# Redesigning a minibinder against a V4R-domain protein

The target is a hydrocarbon binding protein (contains a V4R domain) from Syntrophoarchaeum.

Target sequence: MLELYGSGLLLKTLMDVVADVCGPKEANRIAYKAGEEIGARVTDKLLPETDPEKALRTLAEYVRPYLYIQVKRKKESGGVTEFEVSYPRCMIRTISRGAVPGPLCRAKAGWIESALMGMTGLQVKMETDRIQADKNICYGRIIFG

Starting binder: DDFDFDEFTESEIEEFEEIARKAKKIARTILKSYKKSGSDSKDEVFFLVFSLITILLRLFFRFL

The predicted pose of the binder on its target:
């Protein structure tokens, strides 16, 4: 837990410097690509799971110490499966002291998209719909297909 | 069941914040040096920062 806080703080600090020196768009792009690369290695730890809901719930349990992903609704249409999710606990929001969205949120998106694609073989897109920092919660969608 | 700063001692928090302050100073010095060196230095800065971010993300997502 302490090492997790320390590494998160260093990461946030580095990303703040990158945004200050290179601009926020570049910081976001770098963070997303880095998250994507790390998330692509999820099969080193988690078994393949072709069912989108089972894959998402498996990943949610695996990342629970860092990120609480609460699945609220599932919608299926035309080969596309969409999950409405909330994040009532998020270490990124915590180490950022509520200053979200930021580059680490882009790293989260890259990581989750790549991890779920690695587990299911499906294209995955993570969308953030609403951020309520004053209520310590974010809302989004995770879309398979 | 929530991530809470109260779980860390004051000494532990200060230790990590001191490390973060030192890392910030080093990162700013390196990035300013690359920015000063010219318009093409952005590719070198990108590679360095990408590598560091990737290492830190790997630690962040793998500590448990």
């Amino acid at each position: 837990m302490l090492e997790l806080y320390g590494s998160g703080l260093l990461l946030k600090t580095l990303m703040d410097v990158v945004a200050d020196v290179c601009g926020p768009k570049e910081a976001n792009r770098i963070a997303y690509k880095a998250g994507e690369e790390i998330g692509a290695r999820v099969t080193d730890k988690l078994l393949p799971e072709t069912d989108p809901e089972k894959a998402l719930r498996t990943l949610a349990e695996y990342v629970r110490p860092y990120l609480y992903i609460q699945v609220k609704r599932k919608k299926e249409s035309g080969g596309v499966t969409e999950f409405e999710v909330s994040y009532p606990r998020c270490m990124i929001r915590t180490i950022s002291r509520g200053a979200v969205p930021g580059p680490l949120c882009r790293a989260k998106a890259g990581w989750i998209e790549s991890a779920l694609m690695g587990m299911t073989g499906l294209q995955v897109k993570m969308e953030t719909d609403r951020i309520q920092a004053d209520k310590n919660i974010c809302y989004g969608r995770i879309i398979f297909g | 069941d929530d991530f809470d700063f109260d779980e860390f001692t004051e000494s532990e928090i200060e230790e990590f914040e001191e490390i973060a302050r030192k890392a910030k100073k080093i990162a700013r010095t390196i990035l300013k040096s690359y920015k000063k060196s010219g318009s093409d230095s952005k590719d070198e800065v990108f590679f360095l920062v990408f590598s560091l971010i990737t290492i830190l993300l790997r630690l962040f997502f793998r500590f448990l």

All structures and binding outcomes described here were computed, not measured.

## Mutant 1

The binder carrying Thr54→Ile, Arg58→Ser and Arg62→Gly was predicted to bind less tightly than the parent sequence, here the starting design. All three replacements lay in its second helix. Neither version docked convincingly, so contacts could not explain the decline, and the mutant was dropped.

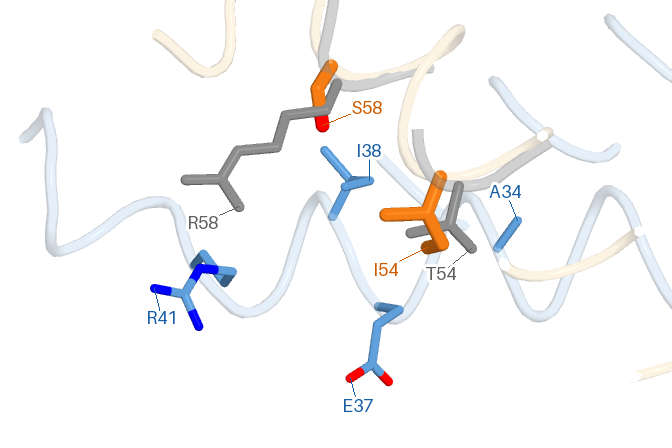
Thr54→Ile and Arg58→Ser are shown with target Ala34, Glu37, Ile38 and Arg41, with old side chains gray, new ones orange and target residues blue. The close-ups each come from a single predicted structure, whose polar contacts are dashed; the discussion ignores those that don't recur across predictions.

## Mutant 2

Asp1→Leu, Leu57→Val and Phe61→His in the binder weakened predicted binding. The last two made the second helix less hydrophobic, but with the docking still uncertain, no cause could be assigned. The parent sequence stayed.

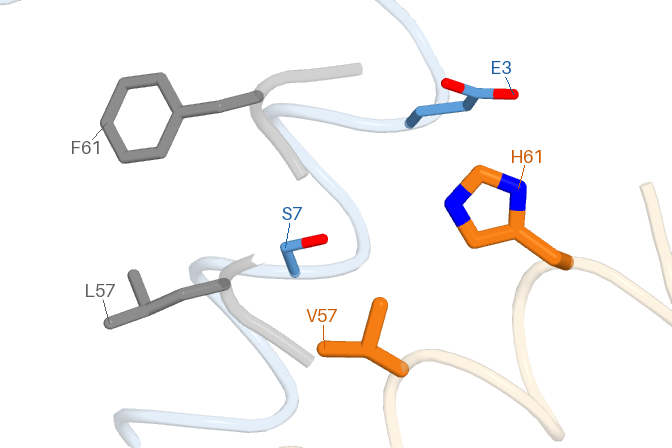
Leu57→Val and Phe61→His are shown with target Glu3 and Ser7, with the old binder overlaid on the new pose.

## Mutant 3

With Lys24→Glu, Phe50→Lys and Phe60→Ile, predicted binding appeared enhanced, and this mutant became the parent sequence.

A defined interface emerged. In the binder's first helix, Glu24 rested against target Thr13 and Val17. In the second, Ile60 met target Ser7, Leu11 and Ile95, while Lys50 lay along target Lys33 and Ala34 and formed a salt bridge with target Glu37. Lysine plausibly suited that site because its hydrocarbon stem can pack while its tip pairs with an acid, though its individual contribution was not isolated.

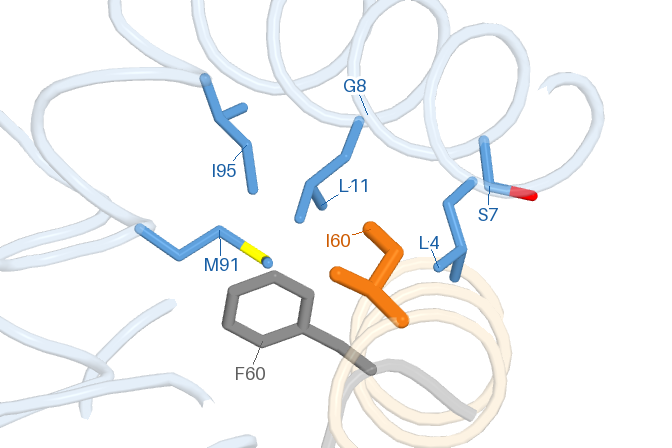
Phe60→Ile is shown with target Leu4, Ser7, Gly8, Leu11, Met91 and Ile95.

## Mutant 4

The pair Asp2→Pro and Phe16→Val was likely beneficial for binding in the model, and both were carried forward.

In the binder's N-terminal loop, Asp2 had only grazed target Arg89. Pro2 instead packed against target Met91, a fitting nonpolar partner, and binder Asp1 gained a salt bridge to target Arg89. In the first helix, the smaller Val16 retained target Leu2 and Tyr5 but lost Gly6, suggesting that a ring was unnecessary there.

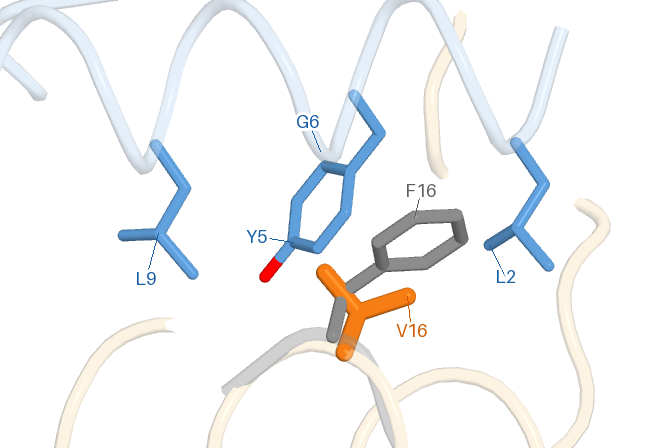
Phe16→Val is shown with target Leu2, Tyr5, Gly6 and Leu9.

## Mutant 5

The Thr54→Asp, Leu56→Phe mutant was expected to bind far less tightly than the parent sequence, and was discarded.

In the binder's second helix, Thr54 had touched target Ile38, and Leu56 had touched target Leu10 and Leu11. The mutant no longer docked reliably. A charge beside an isoleucine, or a bulky ring in leucine's place, could each have been responsible.

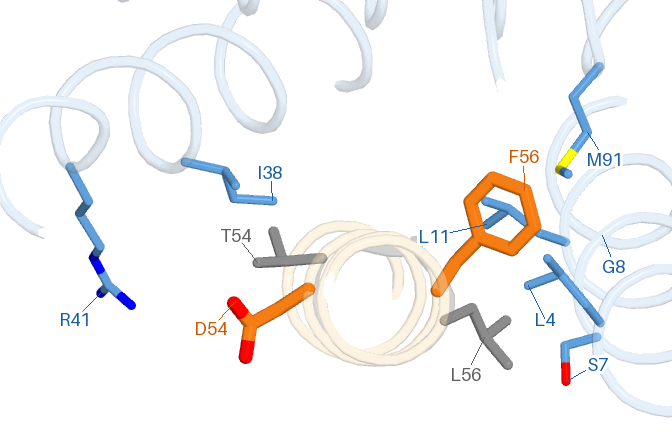
Leu56→Phe and Thr54→Asp are shown with target Leu4, Ser7, Gly8, Leu11, Ile38, Arg41 and Met91.

## Mutant 6

Glu24→Phe, Lys50→Tyr and Ile53→Leu sharply weakened predicted binding, so the parent sequence was retained.

Again no dependable pose remained. Binder Ile53 had nestled among target Leu11, Leu14, Met15 and Ala34, where leucine's different branching may have fitted poorly. The mutant also put a ring at binder position 24, beside target Thr13 and Val17, and removed the charge that paired with target Glu37.

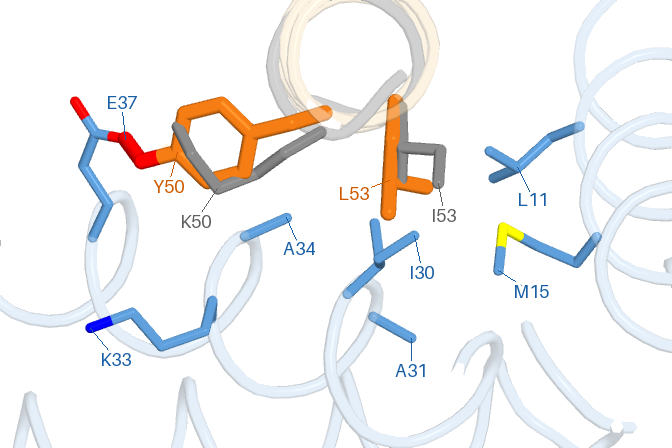
Ile53→Leu and Lys50→Tyr are shown with target Leu11, Met15, Ile30, Ala31, Lys33, Ala34 and Glu37.

## Mutant 7

In the presence of Phe5→Lys and Ile53→Val, modelled binding appeared stronger, and both replacements entered the parent sequence.

In the binder's loop, Lys5 kept only target Tyr5 from phenylalanine's partners, giving up Leu4 and Thr94. Binder Pro2 and Phe3 moved onto target Leu4, and Phe3 also reached target Tyr5, while the loop lost its links to target Arg89 and Tyr66. Val53 preserved isoleucine's β-branching and held target Met15 and Ala34, though not Leu11 or Leu14 in this model. The loop's repacking may have outweighed those losses.

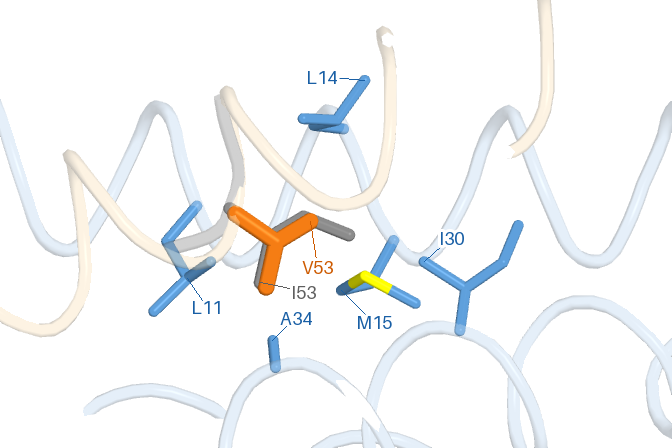
Ile53→Val is shown with target Leu11, Leu14, Met15, Ile30 and Ala34.

## Mutant 8

Pro2→Gln, Leu31→Val and Phe63→Met were together predicted to be detrimental relative to the parent sequence, and were not kept.

In the binder's first helix, Leu31 had spanned target Val17, Val18 and Val21. The shorter valine reached only Val21, a plausible cost. Binder Gln2 still touched target Leu4, and binder Met63 kept a backbone hydrogen bond to target Tyr62 while shifting its packing from that residue to Pro65.

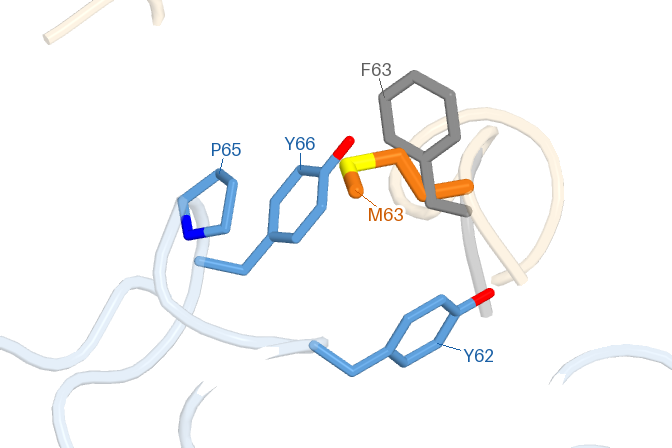
Phe63→Met is shown with target Tyr62, Pro65 and Tyr66.

## Mutant 9

The mutant combining Glu12→Lys, Leu56→Tyr and Arg62→Glu was predicted to bind much more weakly, leaving the parent sequence in place.

Binder Lys12 still touched target Leu2, and Glu62 lost only a marginal contact with target Tyr66. Binder Tyr56 retained target Leu10 and Leu11, but nearby Ile60 lost target Gly8 and Leu11, and new hydrogen bonds elsewhere did not compensate. As in mutant 5, a ring at position 56 accompanied a large decline, hinting at crowding.

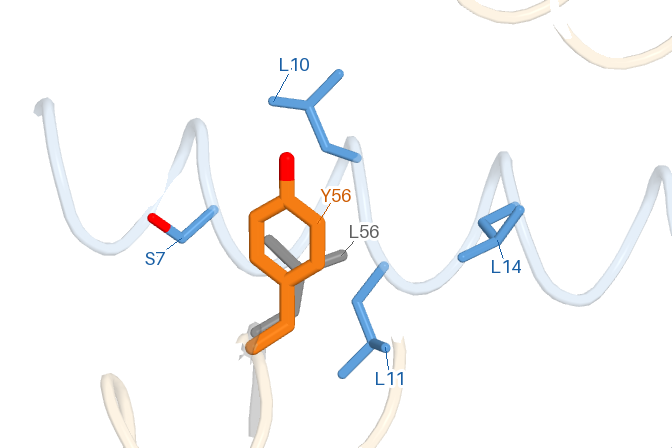
Leu56→Tyr is shown with target Ser7, Leu10, Leu11 and Leu14.

## Mutant 10

Asp4→Arg, Lys5→Val and Leu31→Phe in the binder weakened computed binding and were set aside.

Binder Phe31 added target Leu14 to leucine's partners, Arg4 reached target Met1, and Val5 stayed on target Tyr5. However, binder Pro2, Phe3 and Phe8 lost target Leu4, Gly8 and Tyr5, respectively. Disturbing the N-terminal loop may have cost more than the new packing offered.

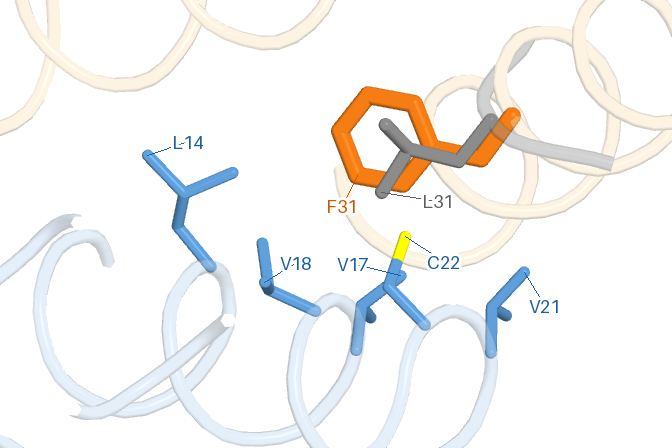
Leu31→Phe is shown with target Leu14, Val17, Val18, Val21 and Cys22.

## Mutant 11

With Phe8→Tyr, Phe61→Leu and Phe63→Leu, predicted binding appeared enhanced, and the mutant became the parent sequence.

Binder Tyr8 preserved the ring's packing on target Met1, Leu2 and Tyr5 and added a hydrogen bond to the Met1 backbone. Near the binder's C-terminus, Leu61 kept target Tyr66 but released Met91, Ile92 and Ile95, while Leu63 moved from target Tyr62 and Tyr66 to Met1, Glu3 and Leu4. The smaller side chains perhaps let this helix settle differently. Binder Ile60 gained target Met91, Val49 gained target Val18, and Asp1 hydrogen-bonded to target Thr94.

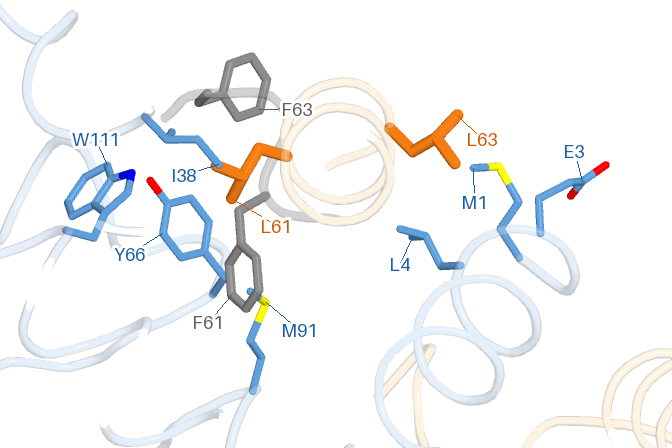
Phe63→Leu and Phe61→Leu are shown with target Met1, Glu3, Leu4, Ile38, Tyr66, Met91 and Trp111, with the old binder overlaid on the new pose.

## Mutant 12

Phe3→Ile with Leu63→Tyr was likely detrimental to binding in the model, and neither was adopted.

Binder Phe3 had filled a site formed by target Leu4, Gly8, Met91, Thr94 and Ile95. Isoleucine missed Gly8, whose lack of a side chain may leave room best filled by a ring. Binder Tyr63 lost target Glu3, and the hydrogen bond from binder Asp1 also disappeared.

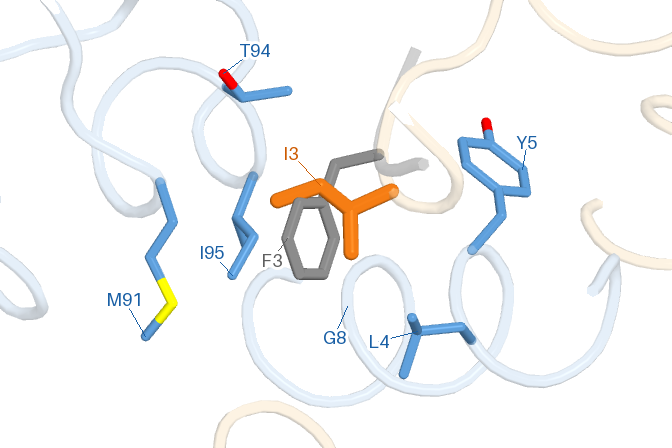
Phe3→Ile is shown with target Leu4, Tyr5, Gly8, Met91, Thr94 and Ile95.

## Mutant 13

The Thr9→Ser, Thr54→Val mutant was expected to bind about as well as the parent sequence, which was retained.

Binder loop position 9 had no consistent target partner in either form. Binder Val54 touched target Ala34 and Glu37 instead of Ile38. Valine resembles threonine in size and shape, so the hydroxyl seemed dispensable.

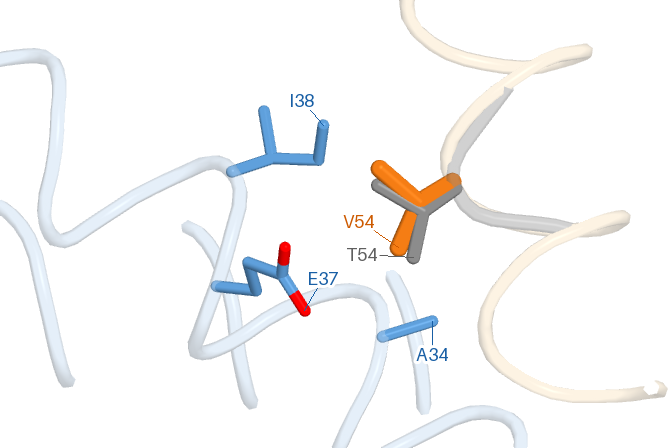
Thr54→Val is shown with target Ala34, Glu37 and Ile38.

## Mutant 14

Glu24→Val, Phe46→His and Leu57→Ile weakened predicted binding, and the parent sequence stood.

Binder Val24 and Ile57 kept their predecessors' partners. In the second helix, Phe46 had lain against target Arg29, Ile30 and Lys33. Histidine kept Ile30, lost Lys33 and hydrogen-bonded to target Glu26 and Arg29, while binder Val49 lost target Val18. Such polar bonds compete with water and may have been a poor trade for nonpolar packing.

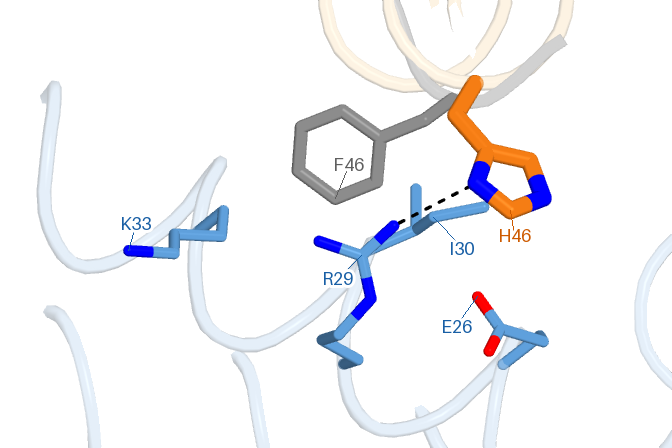
Phe46→His is shown with target Glu26, Arg29, Ile30 and Lys33.

## Mutant 15

In the presence of Asp4→Ser and Lys42→Arg, modelled binding appeared essentially unaffected, and the replacements were not retained.

Binder residue 4 only brushed the target before and after, and residue 42 made no lasting contact, consistent with peripheral roles. Binder Val49 lost target Val18 here too, suggesting that this contact alone mattered little.

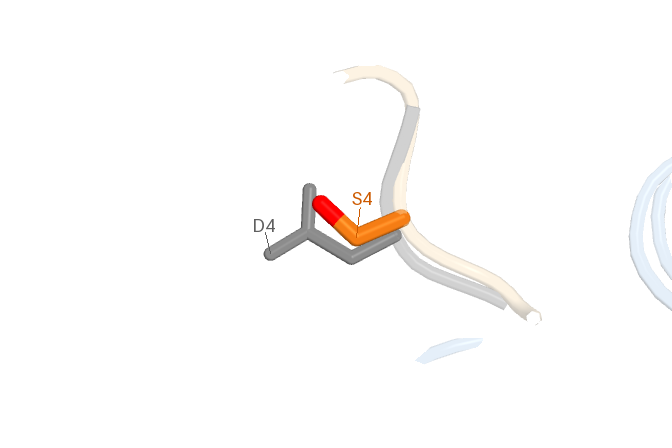
Asp4→Ser is shown, with no target residue near enough to draw.

## Mutant 16

Glu24→Ser, Lys50→Glu and Leu59→Ile were predicted to be detrimental relative to the parent sequence, and were discarded.

Binder Ser24 only skimmed target Thr13 and Val17, while position 59 stayed marginal. Reversing the charge at binder position 50 removed the salt bridge to target Glu37, and the glutamate paired with target Arg29 instead. Binder Phe46 lost Arg29 and shifted toward target Cys22 and Glu26, suggesting a less favorable seating of the helix.

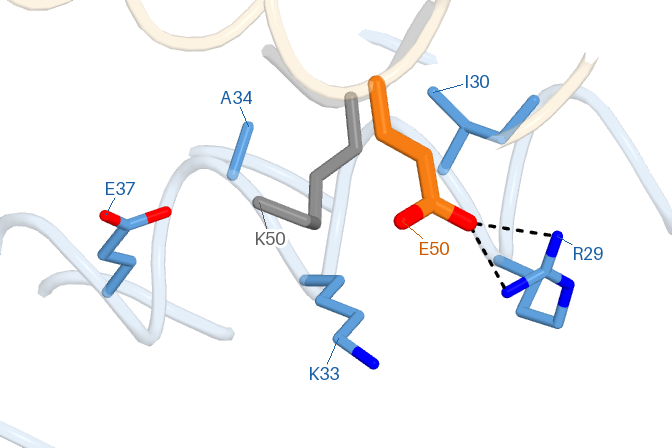
Lys50→Glu is shown with target Arg29, Ile30, Lys33, Ala34 and Glu37.

## The final design

Mutant 11 was the best overall, accumulating the replacements of mutants 3, 4, 7 and 11. It had a confidently modelled interface and was predicted to bind far better than the starting design.

Final binder: DPFDKDEYTESEIEEVEEIARKAEKIARTILKSYKKSGSDSKDEVFFLVKSLVTILLRLILRLL

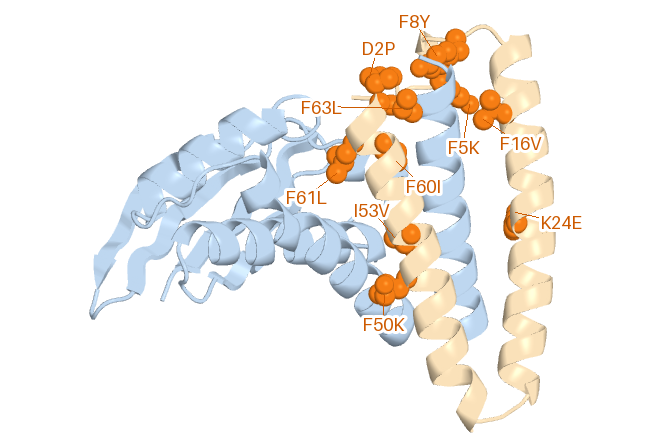
The final complex is shown with the target pale blue, the binder pale orange and side chains differing from the start as orange spheres.

## What the predictions favored

Every mutant combined replacements, so these preferences are inferences.

The predictions favored modest aliphatic side chains along the binder's second helix. Val53, Leu56 and Leu57 gathered around target Leu11, with Val53 again reaching Leu14. Ile60, Leu61 and Leu63 extended the packing to target Met91, Tyr66 and Leu4, respectively. In the first helix, Leu31 covered target Val17, Val18 and Val21, and Val16 met target Leu2 and Tyr5.

Rings suited particular sites: binder Phe3 over target Gly8, Tyr8 at the target's N-terminus, and Phe46 beside target Ile30. Among charged residues, the favored design paired binder Lys50 with target Glu37 and Arg28 with target Asp20, and laid Glu24 against target Thr13 and Val17. Binder position 54 accepted threonine or valine, while positions 9 and 42 tolerated conservative replacements.

The predictions argued against rings at binder position 56, losing the positive charge at 50, and an acid at 54. More tentatively, they disfavored replacing Phe3, Glu24, Leu31 or Phe46.